The starting design was a nanobody directed at the bacterial small ribosomal subunit protein bS20. All structures and binding outcomes here were computed, and none was measured. Residues are numbered sequentially along each chain, without an antibody numbering scheme.

Target sequence: MPNIRSAEKQLRASRRKAERNKAAISRIKTETKKFLMYLNAKDVNSAKTQISLVSSLLDKAAKKNIIHSNTASRKKSRLMKKLSLVESQSSATQA

Starting nanobody: DVQLQESGGGLVQAGGSLRLSCAASGSISSFRLVGWWRQAPGKEREFVARINSSGSIFLADSVKGRFTISIDSAENTLALQMNRLKPEDTAVYYCFAIDDDFYWGQGTQVTVSS

The nanobody sat against a target helix and the loop following it. CDR3 residues and framework W104 covered the target's K33, K34, M37 and Y38, while CDR1 reached target Y38, A41 and D43. Framework W37 and F47 met target N40 and A41, respectively, and CDR2 lay along target A41 to D43. Each candidate was built from, and compared with, the best design up to that point, called the baseline.

## Candidate 1: D99G, D100E

Both CDR3 aspartates had hydrogen-bonded to target K34 through their backbones. Modeling suggested that, with these swaps, the binder gained affinity, and the candidate became the baseline. G99 and E100 kept both bonds, so the contacts did not explain the gain, and neither swap could be credited alone.

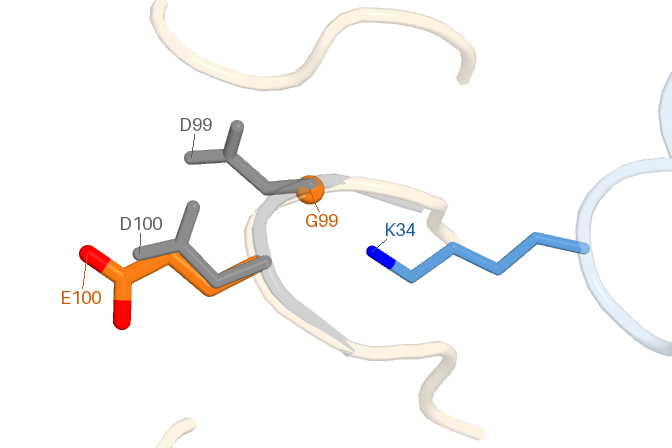
D99G and D100E beside target K34, with old side chains in gray, new ones in orange and target residues in blue. These views use one predicted model apiece and draw its polar contacts as dashes; the text counts only contacts that most of the models share.

## Candidate 2: R50Q, G99H

In CDR2, R50 had hydrogen-bonded to the backbone of target A41 and K42 and touched A41 and D43, while G99 in CDR3 had bonded to target K34. The predicted effect of the pair was to reduce binding. No reliable pose emerged. Glutamine may have been too short to replace arginine, or histidine may have crowded the loop.

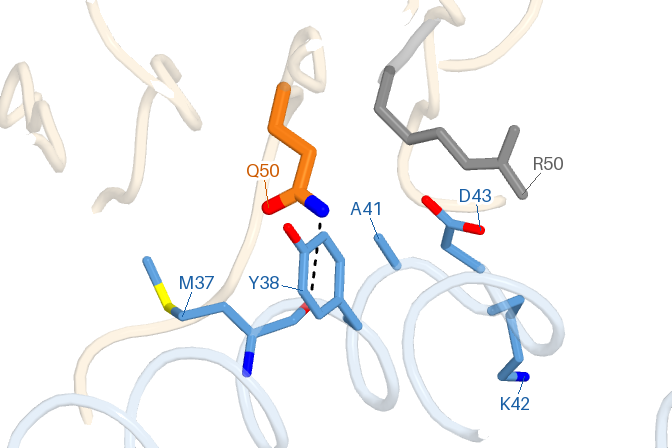
R50Q with target M37, Y38, A41, K42 and D43.

## Candidate 3: R32K

R32 in CDR1 had rested against target Y38 and S46, hydrogen-bonding to the latter. No effect on affinity was expected from this swap, and the baseline stood. The lysine kept only the contact with Y38, suggesting that the bond to S46 contributed little.

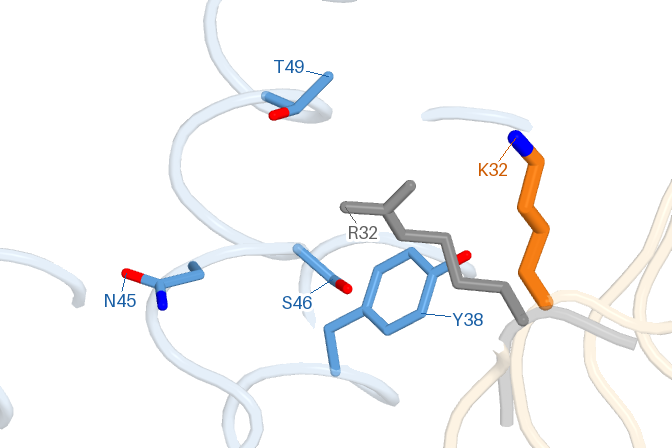
R32K with target Y38, N45, S46 and T49.

## Candidate 4: N52I, F102E

N52 in CDR2 had hydrogen-bonded to target D43, and F102 in CDR3 had leaned on target K33. With both swaps applied, predicted binding fell sharply. The binder could not be placed with confidence. Isoleucine cannot hydrogen-bond through its side chain and glutamate offers little nonpolar surface, so either could have been responsible.

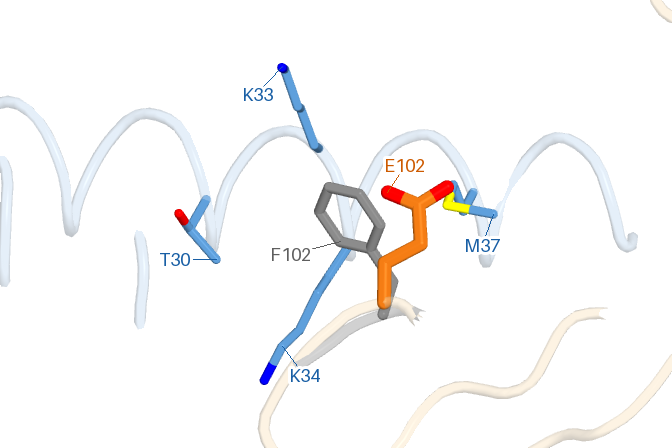
F102E, laid onto the baseline pose, with target T30, K33, K34 and M37.

## Candidate 5: F58D, E100F

The CDR2 ring of F58 had lain against target K42, and the backbone of E100 in CDR3 had bonded to target K34. After these swaps, the binder was predicted to hold the target far more loosely than the baseline did. Its pose was uncertain. Losing the ring beside the lysine's hydrocarbon stem was a plausible cause, though the new phenylalanine could also have disturbed CDR3.

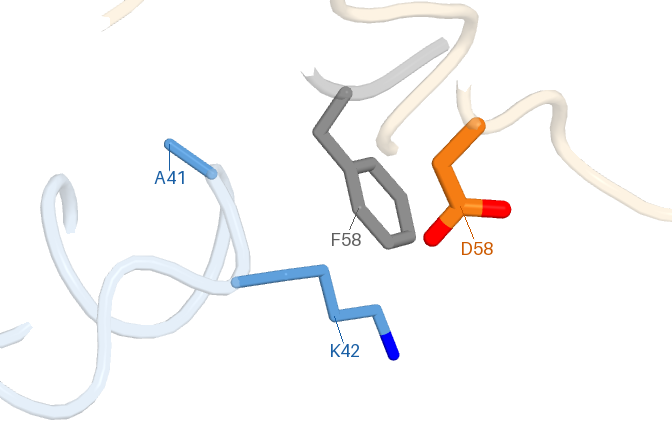
F58D with target A41 and K42.

## Candidate 6: I98R

I98 in CDR3 had nestled among target K34, M37 and Y38. Modeling suggested that the binder lost much of its affinity upon this swap. No dependable pose was found. Arginine probably suited the site poorly because it brought a long, positive side chain onto a largely nonpolar patch bordered by lysine.

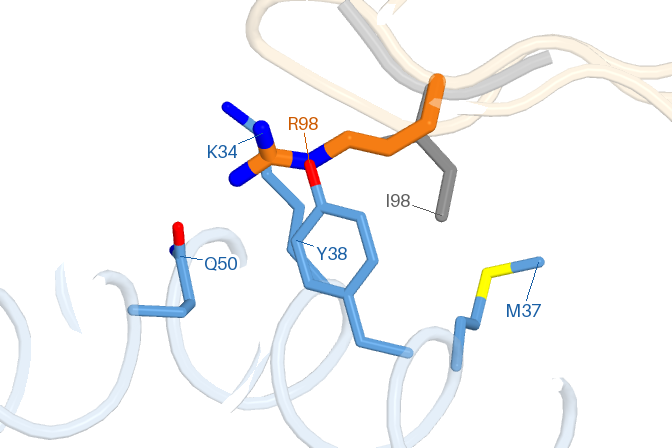
I98R, laid onto the baseline pose, with target K34, M37, Y38 and Q50.

## Candidate 7: F102I

F102 in CDR3 had contacted only target K33. Replacing it improved predicted binding, and this candidate became the baseline. I102 reached target K33, K34 and M37, although binder L33 lost contact with target A41. The branched side chain seemed to fit the methionine and the lysine stems better than a flat ring had.

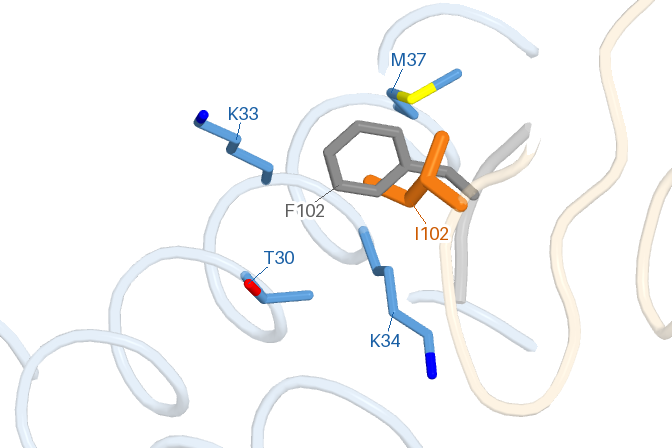
F102I with target T30, K33, K34 and M37.

## Candidate 8: R50N

R50 in CDR2 had touched target A41 and hydrogen-bonded to the backbone of A41 and K42. The computed effect on affinity was detrimental. N50 still touched A41 but made neither bond, suggesting that arginine's reach and multiple hydrogen-bond donors mattered here.

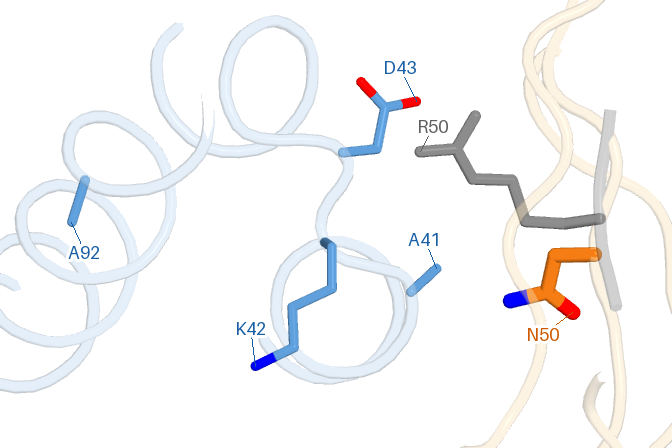
R50N with target A41, K42, D43 and A92.

## Candidate 9: F58Y, F96V

F58 in CDR2 had contacted target K42, and F96 in CDR3 had covered target M37. With the two swaps, predicted binding went up, and both entered the baseline. Y58 kept K42 and added packing and a hydrogen bond with target Q94. V96 only grazed M37, but binder W37 gained contacts with target M37 and A41 and a hydrogen bond to N40, while binder R50 stopped packing against A41. The smaller valine may have let the tryptophan settle closer, although the swaps were not tested separately.

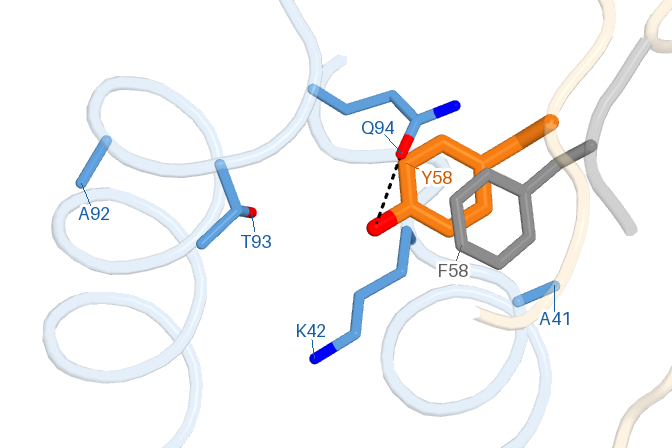
F58Y with target A41, K42, A92, T93 and Q94.

## Candidate 10: Y58F, E100D

Y58 in CDR2 had touched target K42 and bonded to Q94, whereas E100 in CDR3 by then only brushed target T30, E31 and K34. After both reversions, the modeled binder held on about as tightly as the baseline, which was retained. F58 kept K42 but lost Q94, and D100 remained peripheral. Unless the swaps offset each other, the bond to Q94 was dispensable, hinting that F96V mattered more in the preceding gain.

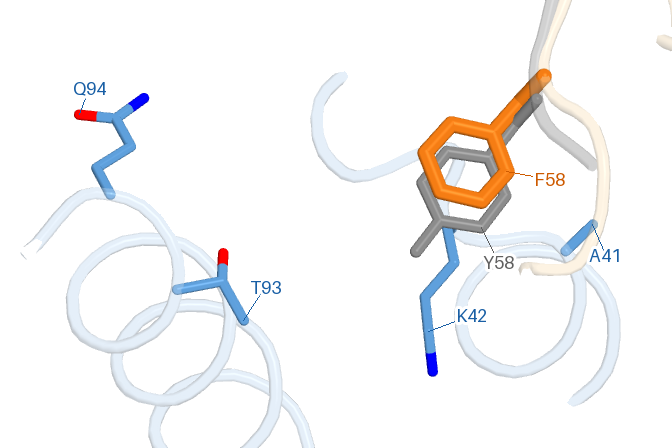
Y58F with target A41, K42, T93 and Q94.

## Candidate 11: L33Q, I102P

L33 in CDR1 had lain against target Y38 and D43, and I102 in CDR3 against target K33, K34 and M37. Modeling suggested a large loss of affinity. The resulting pose was unreliable. Glutamine may have weakened nonpolar packing on the tyrosine, and proline may have distorted CDR3.

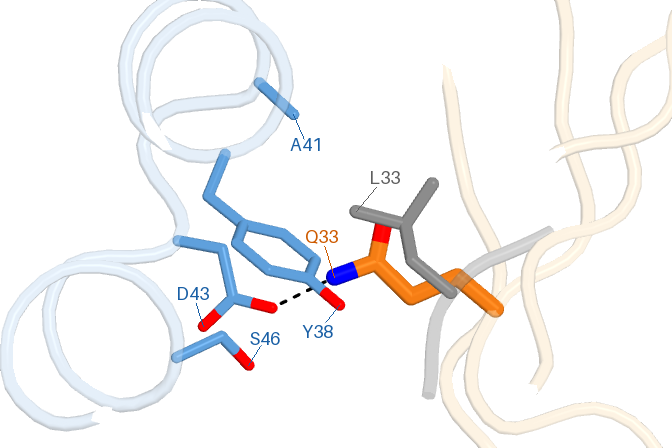
L33Q with target Y38, A41, D43 and S46.

## Candidate 12: Y58R, I102G

Y58 in CDR2 had engaged target K42 and Q94, while I102 in CDR3 had spanned target K33, K34 and M37. Together, the swaps greatly reduced predicted binding. R58 touched only K42, and G102 made no consistent contact. Removing the isoleucine's packing was a likely cost, perhaps compounded by placing arginine beside a like-charged lysine.

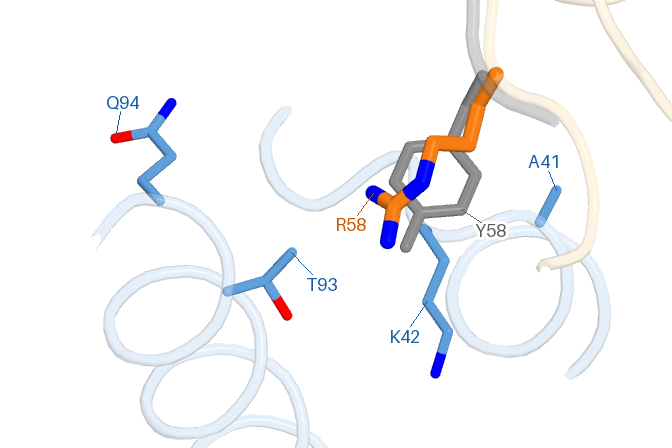
Y58R with target A41, K42, T93 and Q94.

## Candidate 13: R50F

R50 in CDR2 had bonded to the backbone of target A41 and K42 and touched D43. The expected effect on affinity was strongly detrimental. F50 touched only A41. Binder W37 lost its bond to target N40 and its contact with A41, and binder Y58 gained a contact with target D43 as binder N52 lost one. A bulky ring without hydrogen-bond donors apparently both removed the anchor and unsettled its neighbors.

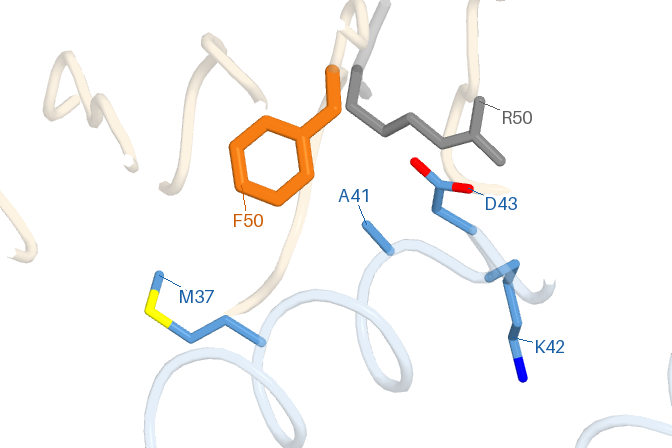
R50F with target M37, A41, K42 and D43.

## Candidate 14: R50E, I98L

R50 in CDR2 had gripped the backbone of target A41 and K42 beside D43, and I98 in CDR3 had contacted target K34, M37 and Y38. With these swaps, computed binding dropped steeply. The pose shifted, leaving E50 against target M37. L98 kept all three partners, but binder R32, L33 and W37 lost links to target S46, D43 and N40, respectively. Glutamate, unable to donate the backbone bonds and probably repelled by D43, was the likelier cause, though it was not isolated.

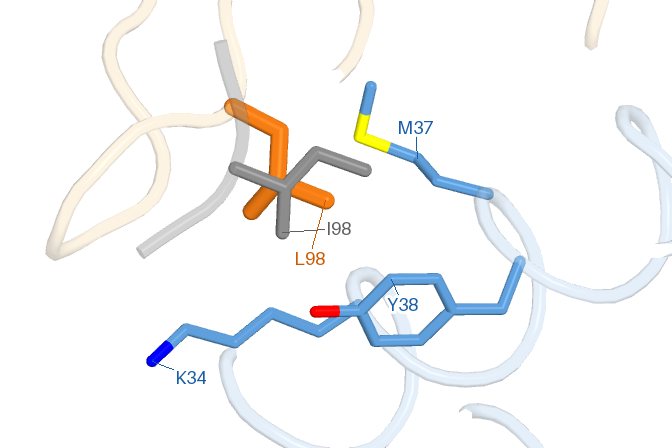
I98L with target K34, M37 and Y38.

## Candidate 15: L33K, G99P

L33 in CDR1 had touched target Y38 and D43, and the backbone of G99 in CDR3 had bonded to target K34. After the swaps, the binder was predicted to hold on much more loosely than the baseline did. No convincing pose was obtained. Lysine may have packed less well than leucine, or proline may have forced the loop out of its bonding geometry.

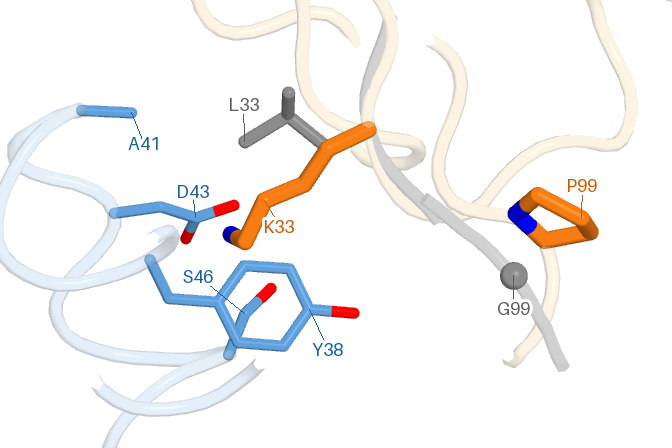
L33K and G99P, laid onto the baseline pose, with target Y38, A41, D43 and S46.

## Candidate 16: N52R, I98P

N52 in CDR2 had hydrogen-bonded to target D43, and I98 in CDR3 had bridged target K34, M37 and Y38. Modeling suggested that the binder lost affinity. R52 formed a salt bridge with D43 and binder R50 regained packing on target A41, but P98 no longer reached K34. Binder R32 also left target Y38 and S46, and binder W104 left target M37. The lost packing appeared to outweigh any benefit of the salt bridge.

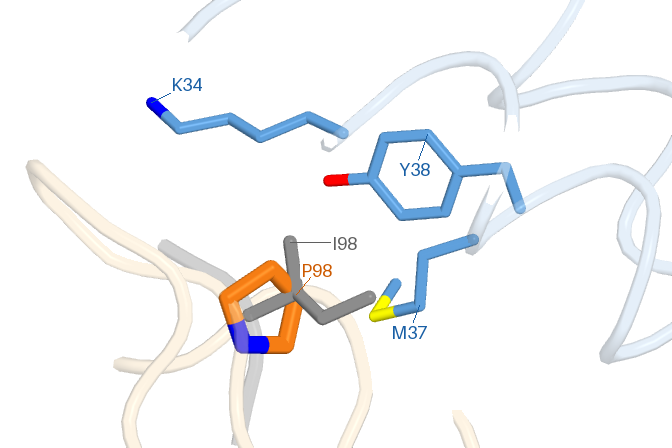
I98P with target K34, M37 and Y38.

## Candidate 17: L33S, N52S

L33 in CDR1 and N52 in CDR2 had both met target D43, with L33 also touching Y38. The two serines markedly reduced predicted binding. The complex could not be modeled confidently. Their short side chains may have left gaps at Y38 and D43, though their separate effects were unknown.

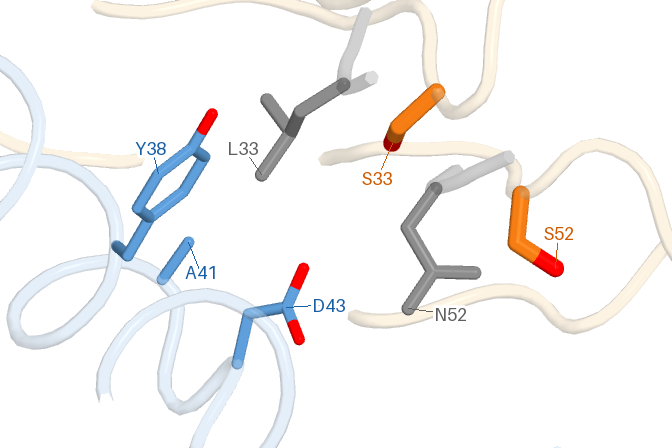
L33S and N52S with target Y38, A41 and D43.

## Final design and target preferences

The best design was candidate 9, carrying F58Y, F96V, D99G, D100E and F102I. It had a confidently modeled interface and was predicted to bind far better than the starting nanobody.

Final nanobody: DVQLQESGGGLVQAGGSLRLSCAASGSISSFRLVGWWRQAPGKEREFVARINSSGSIYLADSVKGRFTISIDSAENTLALQMNRLKPEDTAVYYCVAIGEDIYWGQGTQVTVSS

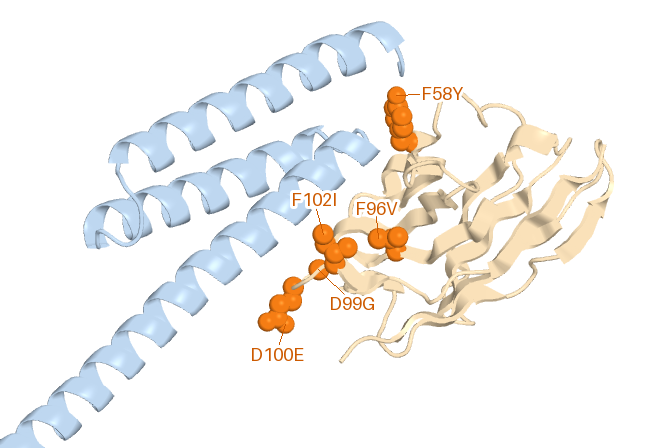
The final complex, with the target in pale blue, the binder in pale orange and side chains differing from the start as orange spheres.

On the target helix, the predictions favored nonpolar cover for K33, K34, M37 and Y38, supplied by binder I98 and I102 with support from L33 and W104. Binder G99 held a backbone bond to target K34, and the small V96 accompanied closer contact of binder W37 with target M37, N40 and A41. At the helix end and loop, the predictions favored arginine at binder position 50 to bond with the backbone of target A41 and K42, asparagine at 52 facing target D43, and an aromatic ring at 58 against target K42. Lysine was tolerated at binder position 32, as apparently was either acidic residue at 100.

The predictions argued most directly against replacing binder R50 or putting arginine at 98. On the weaker evidence of paired swaps, they also disfavored polar residues at binder position 33, charged residues at 58, glutamate or glycine at 102, and proline at 98, 99 or 102.